The target is a DUF3006 family protein from Halobacteria.

Target sequence: MPETYTAVLDRFEESTAVLLLEQDGEQVEEMNVARDMLPRAGRHQDAIFELEISDETVSLRYREQDTEQRRTDAQSRFDRLSTELPDERSGTE

Starting minibinder sequence: SRRERLLRKLGRLERHFAEIVALTSEERVARRVEAVAREFEEFGLGSIAESIKELAREPEGISQSEFRRVLRLFRRDFNERAARVRRRLRR

This is the structural model for those sequences.
């Protein structure tokens, strides 16, 4: 039976992509893959992938809708927190 | 001069914040932001420090990657506001 993780592209280190693996909403592991193993559309920070690991294969499938949803969720959270604590005026001298 | 002293303080705060956003732990980020909260307040940026601490206390189980995503949005906000402060000090 395959094991499935959500993988988040955290960063590139030269030709290596560092993926943060999540299970049940928690980061459980890091995994390095070659940059070229990633679908081209997902070669950017915060891209979301479905990772399946079986005895014979490892596959990464880019999840465009999840990537967009997490970006939207983060923006909404930022907006809410910024609205609840409004800007303070900057002073000089 | 006073202007140059304030620019130096702002540069220190900018460096502190860059180091803070590089931390991987929500608790460590919140603790470090609290440790330099006065520096944020000196430049009218205290709301950013408070918002980050509130983010670290989110009860809905925000994941580490989601915490880091939102933290980068606060970094962008900080950089824009710090740039405005810097421009004002240069006048």
């Amino acid at each position: 039976m395959p094991e499935t993780y959500t993988a988040v592209l955290d960063r590139f280190e030269e030709s290596t992509a560092v993926l943060l693996l999540e299970q049940d909403g928690e980061q459980v592991e890091e995994m390095n893959v070659a940059r070229d193993m990633l679908p081209r559309a997902g070669r950017h920070q915060d891209a979301i992938f479905e990772l399946e690991i079986s005895d014979e294969t490892v596959s990464l499938r880019y999840r465009e809708q999840d990537t967009e949803q997490r970006r939207t969720d983060a923006q909404s959270r930022f907006d809410r927190l910024s609205t609840e604590l409004p800007d303070e005026r900057s002073g000089t001298e | 001069s006073r202007r140059e002293r304030l620019l130096r303080k702002l540069g220190r705060l900018e460096r502190h914040f860059a180091e803070i956003v590089a931390l991987t732990s929500e608790e460590r980020v919140a603790r470090r932001v609290e440790a330099v909260a006065r520096e944020f307040e000196e430049f009218g940026l205290g709301s950013i420090a408070e918002s980050i601490k509130e983010l670290a206390r989110e009860p809905e189980g925000i994941s580490q990657s989601e915490f880091r995503r939102v933290l980068r949005l606060f970094r962008r906000d900080f950089n824009e506001r710090a740039a405005r402060v810097r421009r004002r000090l240069r006048r």

Every structure here is computed, and every binding verdict is a prediction drawn from the modelled interface, not a measurement.

The first candidate carries p.Ile48Asp in binder helix 3, where Ile48 makes no lasting contact with the target. Predicted affinity falls sharply relative to the starting design, which serves as the reference until a candidate beats it. Asp48 also stays off the target, while binder Val70 loses its contact with target Phe78. The isoleucine probably supports the binder's own hydrophobic packing, which a charge would disturb.

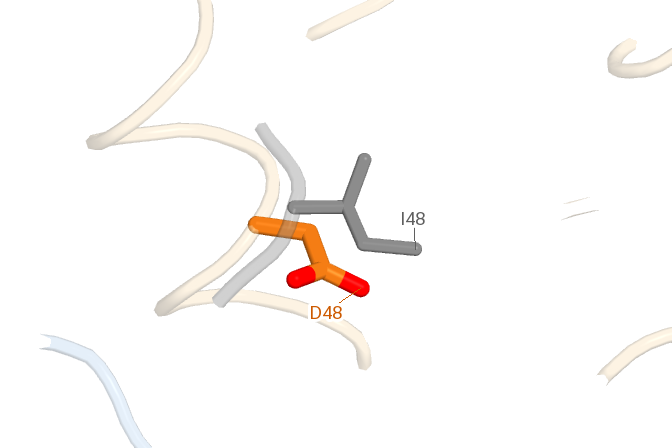
Close-up of p.Ile48Asp, old side chain gray and new orange; target residues, otherwise blue, are too distant to appear. These views use one predicted model apiece and draw its polar contacts as dashes; the description keeps to bonds found in a majority of the models.

The next candidate pairs p.Leu6Tyr in helix 1 with p.Phe43Tyr in helix 2. Neither original residue engages the target. Against the reference, the pair likely loses on predicted binding. The tyrosines do not engage it either, but binder Glu58 loses its salt bridge to target Arg80, and binder Leu73 parts from target Gln75. The larger, more polar side chains may shift the helices, though their effects cannot be separated.

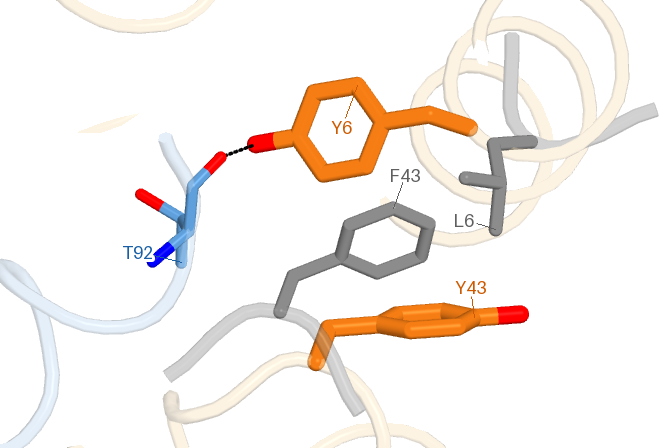
The p.Leu6Tyr and p.Phe43Tyr sites with target Thr92, the old binder overlaid on the new pose.

In helix 4, p.Arg69Leu replaces an arginine that lies against target Asp46, Arg70 and Ala74, forming a salt bridge with the first but sharing a positive charge with the second. In the modelled complex, the variant binds about as favorably as the reference and is not kept. Leu69 touches the same residues plus target Arg71. Binder Ser63 and Gln64 gain hydrogen bonds to target Arg70 and Gly25, respectively, while binder Leu73 leaves target Ala74. Relief of repulsion may roughly offset the lost salt bridge.

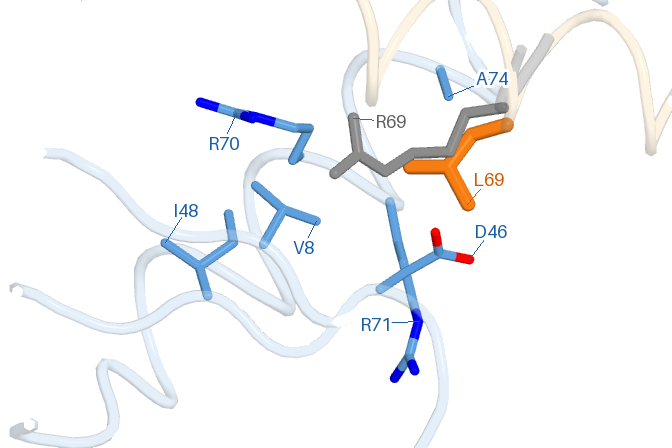
The p.Arg69Leu site among target Val8, Asp46, Ile48, Arg70, Arg71 and Ala74.

Mutations p.Ser47His and p.Arg88Ser come together. Binder Ser47, in helix 3, grazes target Leu85 and Pro86, and binder Arg88, in helix 4, has no regular partner. The predicted affinity flag reads flat. His47 rests against target Ser82 and Leu85 and hydrogen-bonds to the former's backbone, while Ser88 stays free. These added contacts bring no evident net benefit.

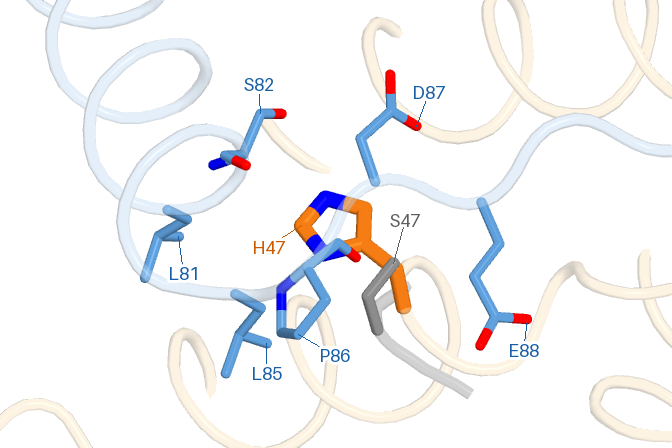
View of p.Ser47His with target Leu81, Ser82, Leu85, Pro86, Asp87 and Glu88.

With p.Arg69Gln, the change again falls on the binder arginine beside target Asp46, Arg70 and Ala74. Predicted affinity rises, and this candidate becomes the reference. Gln69 still meets target Asp46 and Ala74. Target Arg70 now hydrogen-bonds to binder Ser65 and touches binder Glu66, and binder Ser63 hydrogen-bonds to target Glu22. A neutral amide plausibly removes the repulsion while suiting these charged surroundings better than leucine does.

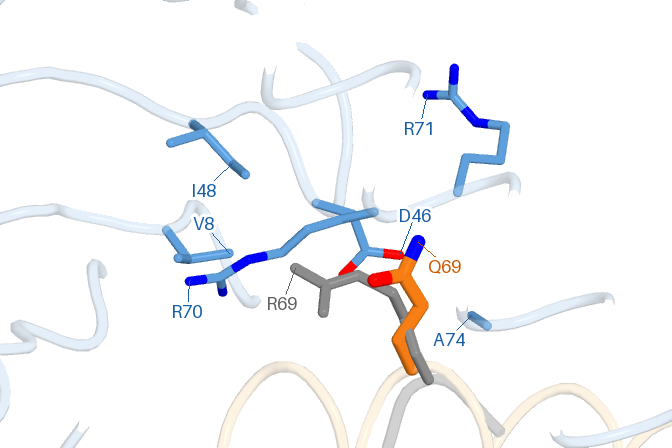
The p.Arg69Gln site among target Val8, Asp46, Ile48, Arg70, Arg71 and Ala74.

On that background, p.Arg72Val replaces a helix 4 arginine that forms salt bridges with target Asp10 and Asp46 and leans on target Gln45. Against the reference, it is predicted to lose heavily on binding. Val72 holds none of these partners. Binder Ser63 and Ser65 lose their hydrogen bonds to target Glu22, and binder Glu66 trades target Arg70 for target Asp73, Ala74 and Arg77. The long, positive side chain appears to anchor the helix at this acidic patch.

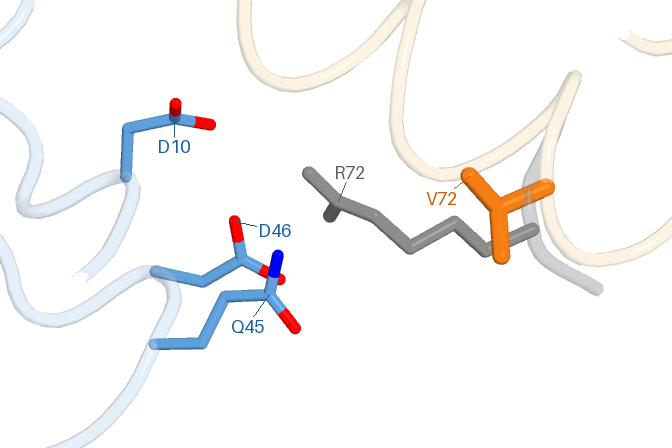
Close-up of p.Arg72Val with target Asp10, Gln45 and Asp46.

At the start of helix 4, p.Gln64Lys changes a glutamine with no persistent target contact in the reference. The modelled variant binds about as favorably as the reference and is set aside. Lys64 reaches target Leu20 and Gln27, but contact from such a flexible side chain may be worth little.

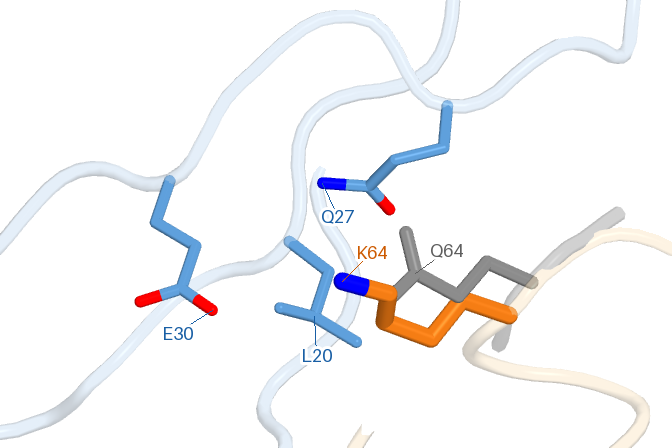
View of p.Gln64Lys beside target Leu20, Gln27 and Glu30.

The mutation p.Leu73Asp alters a helix 4 leucine that sits against Ala74, Gln75 and Phe78 on the target's helix. The predicted affinity flag is down, by a wide margin. The complex cannot be placed reliably, so the contacts of Asp73 are unknown. A short carboxylate is probably costly to strip of water against this largely nonpolar surface.

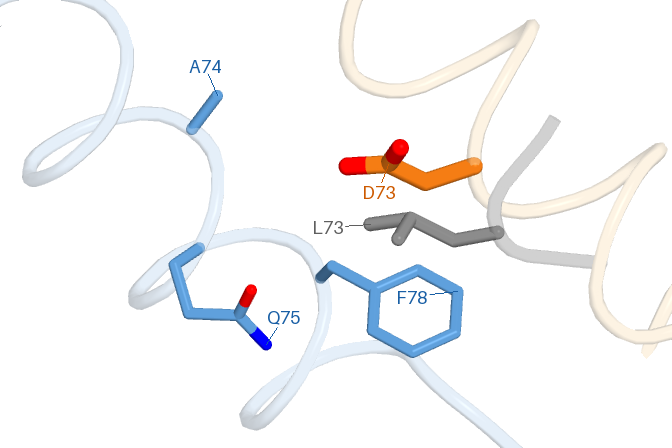
The p.Leu73Asp site with target Ala74, Gln75 and Phe78.

Another candidate combines p.Glu54Ser in helix 3 with p.Arg81Val in helix 4. Binder Glu54 rests on target Leu81, and binder Arg81 forms a salt bridge with target Asp87. Computed affinity falls far below that of the reference. Ser54 only brushes target Leu81, Val81 exchanges the salt bridge for contact with target Leu85, and binder Glu66 loses its bridge to target Arg70. Reduced packing and lost charge pairing could both matter, and neither mutation can be singled out.

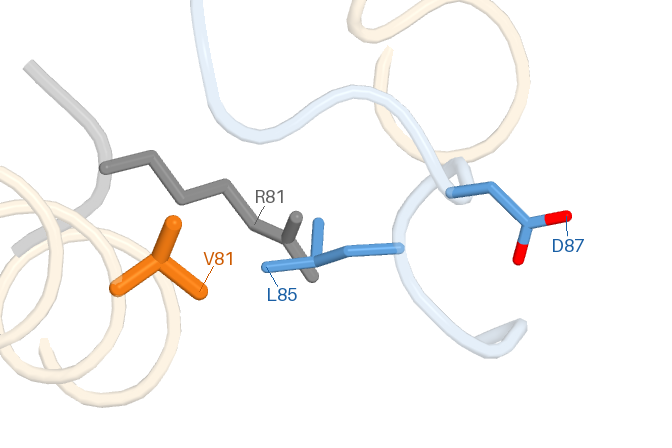
Close-up of p.Arg81Val with target Leu85 and Asp87.

In helix 4, p.Glu66Gln neutralizes the glutamate that lies against target Arg70 and pairs with its charge. Against the reference, it likely ties on predicted binding. Gln66 keeps the contact without the salt bridge, suggesting that this charge pair contributes little by itself.

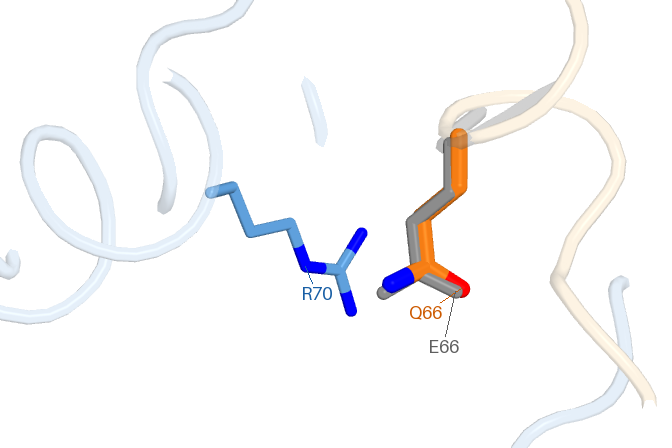
View of p.Glu66Gln next to target Arg70.

The mutation p.Gln69Tyr puts an aromatic ring where the binder's glutamine meets target Asp46 and Ala74. In the modelled complex, the variant binds much less favorably than the reference. Tyr69 keeps both neighbors and adds target Arg71, while binder Glu66 loses its salt bridge to target Arg70. Since that bridge seems dispensable, a likelier cause is that the rigid ring fits poorly in a space that accepts glutamine, leucine or flexible arginine.

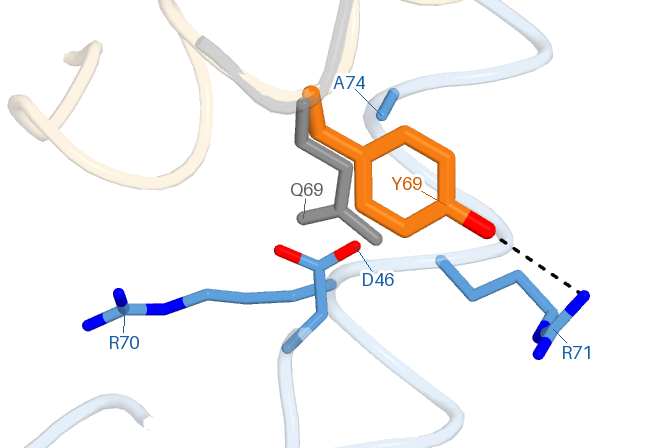
The p.Gln69Tyr site among target Asp46, Arg70, Arg71 and Ala74.

Next, p.Gln64Asn shortens the unengaged glutamine at the start of helix 4. The flag for predicted affinity is flat. Asn64 skims target Leu20 and Gln27, and binder Ser47 picks up target Asp87. Together with the lysine result, this suggests a tolerant position.

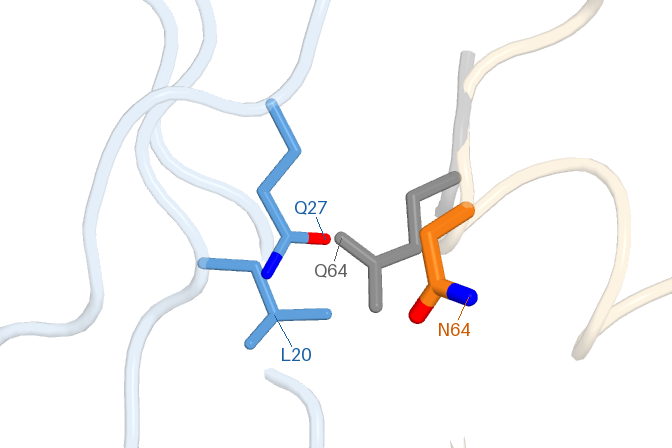
Close-up of p.Gln64Asn with target Leu20 and Gln27.

The following candidate joins p.Gln64Lys to p.Ser65Ala. Binder Gln64 has no settled partner, whereas its helix 4 neighbor Ser65 touches target Val8 and hydrogen-bonds to target Glu22 and Arg70. Predicted affinity rises, and both mutations join p.Arg69Gln in the reference. Lys64 contacts target Gln27, and Ala65 gives up the hydrogen bonds and nestles against target Val8 and Leu20. Binder Leu73 loses touch with target Gln75. Because the lysine alone ties, the gain points to alanine, possibly in concert with it. Its methyl group likely suits these nonpolar strand residues, and alanine also favors a helix.

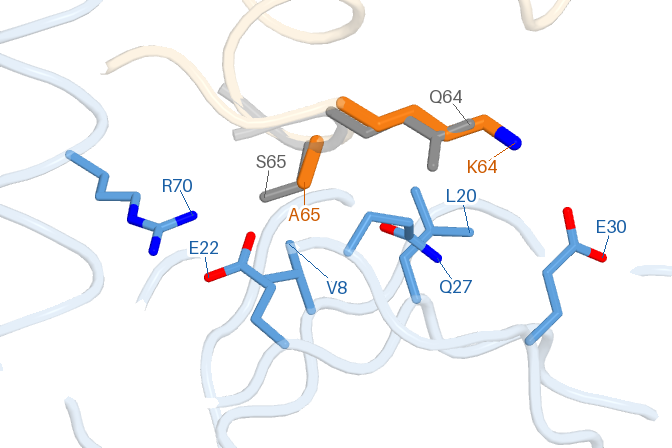
The p.Ser65Ala and p.Gln64Lys sites with target Val8, Leu20, Glu22, Gln27, Glu30 and Arg70.

Mutations p.Ser47Gly and p.Ile62Met change a helix 3 serine, currently without a stable target contact, and a loop isoleucine lying on target Arg77. The pair is expected to tie with the reference on binding. Gly47 grazes target Leu85 and Met62 retains target Arg77. Binder Leu73 regains target Gln75, and binder Arg81 bridges to target Asp87. Methionine seems an adequate hydrophobic substitute, although opposing effects could be hidden in the pair.

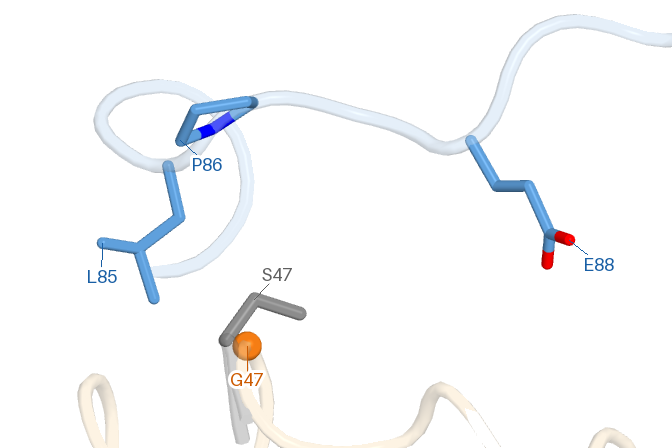
View of p.Ser47Gly with target Leu85, Pro86 and Glu88.

In helix 1, p.Arg2Glu reverses the charge of a residue that does not engage the target. The modelled variant binds about as favorably as the reference. Glu2 finds no target partner either, so the charge here probably matters little to the interface.

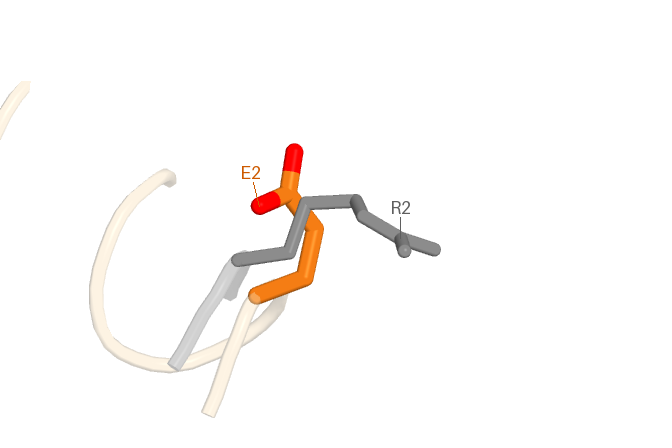
Close-up of p.Arg2Glu, with no target residue near enough to draw.

Two helix 4 mutations, p.Glu66Gly and p.Val70Tyr, are made together. Binder Glu66 touches target Arg70, and binder Val70 fits among target Ala74, Arg77 and Phe78. Predicted affinity is flagged as steeply down. No trustworthy arrangement of the complex emerges, so new contacts cannot be assigned. Tyrosine may overfill the valine's space, glycine may loosen the helix, or both.

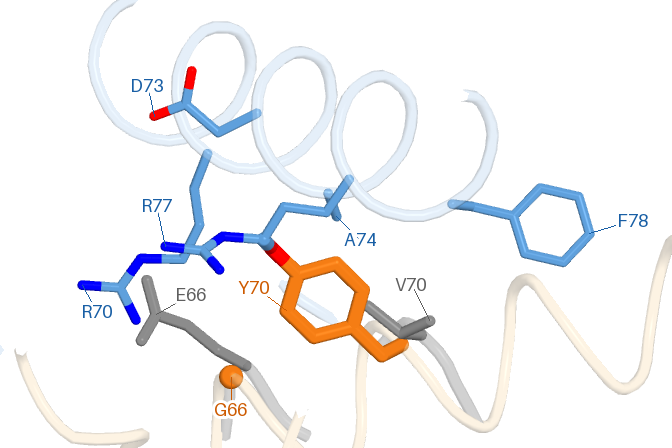
The p.Val70Tyr and p.Glu66Gly sites with target Arg70, Asp73, Ala74, Arg77 and Phe78.

Another pairing is p.Arg2Glu with p.Glu54Asn. Binder Arg2 is off the interface, while binder Glu54 rests on target Leu81 near the like charge of target Glu84. Predicted affinity stays level with the reference. Glu2 remains unengaged, and Asn54 makes only glancing contact with target Leu81 and Leu85. Reduced repulsion may compensate for reduced packing. The tie hints that p.Arg81Val contributes to the earlier loss with p.Glu54Ser, though serine and asparagine need not behave alike.

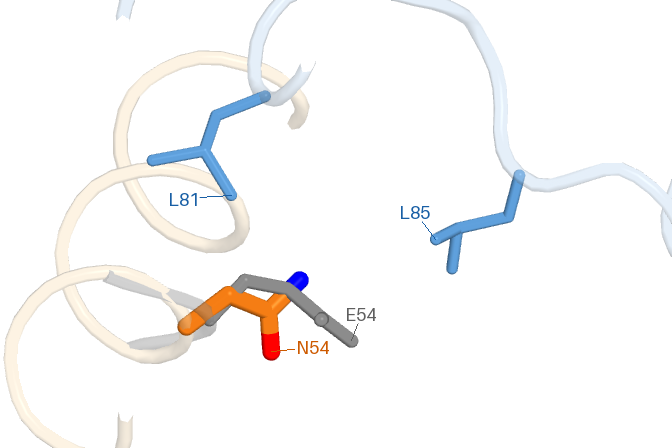
View of p.Glu54Asn beside target Leu81 and Leu85.

A further candidate carries p.Arg28Glu in helix 2 and p.Ile48Asp in helix 3, at positions with no sustained target contact. Against the reference, it is predicted to lose on binding by a large margin. Neither new residue engages the target, and binder Arg72 loses its hydrogen bond to target Gln45, which hardly explains so large a drop. The similar result for p.Ile48Asp alone makes disturbed packing within the binder the likely cause.

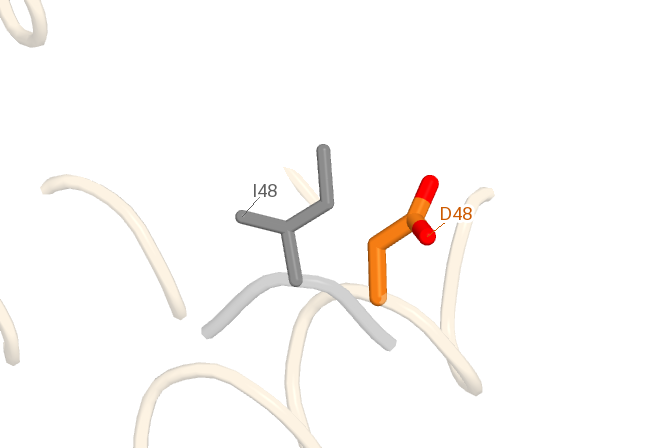
Close-up of p.Ile48Asp, with no target residue within drawing range.

The best design overall carries p.Gln64Lys, p.Ser65Ala and p.Arg69Gln. It is predicted to bind better than the starting design, and its interface is modelled with confidence.

Final sequence: SRRERLLRKLGRLERHFAEIVALTSEERVARRVEAVAREFEEFGLGSIAESIKELAREPEGISKAEFRQVLRLFRRDFNERAARVRRRLRR

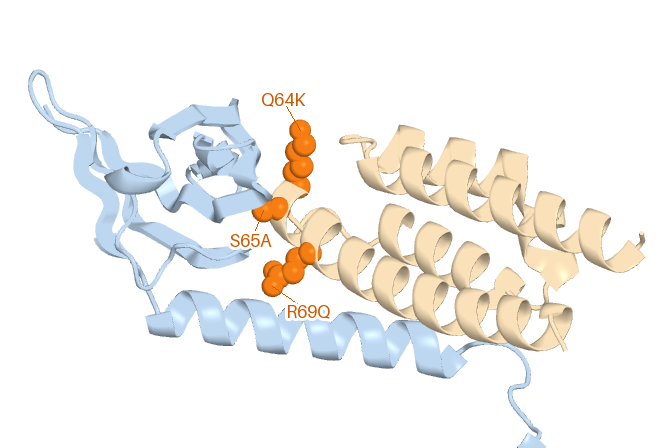
The whole final complex, target pale blue and binder pale orange, with side chains that differ from the start as orange spheres.

The predictions favor a binder whose helix 4 carries most of the interface. Binder Val70, Leu73 and Phe74, helped by Leu55 and Ile62, lay hydrophobic side chains over target Ala74, Arg77, Phe78 and Leu81. Target Asp10 and Asp46 call for a long, positive side chain at binder position 72. Binder Arg68 adds a salt bridge to target Asp10, as binder Glu58 does to target Arg77 and Arg80, though neither is tested by mutation. At binder position 69, beside both an acid and a base on the target, neutral, polar glutamine fares best of the residues tried. At binder position 65, small, nonpolar alanine is favored against target Val8 and Leu20, at least alongside binder Lys64.

The predictions disfavor aspartate at binder position 73, valine at 72 and tyrosine at 69, as well as the pairs p.Glu66Gly with p.Val70Tyr and p.Glu54Ser with p.Arg81Val. Extra contacts at binder positions 47 and 64 show little benefit by themselves. Away from the interface, the models favor keeping the binder's hydrophobic residues as they are, above all Ile48.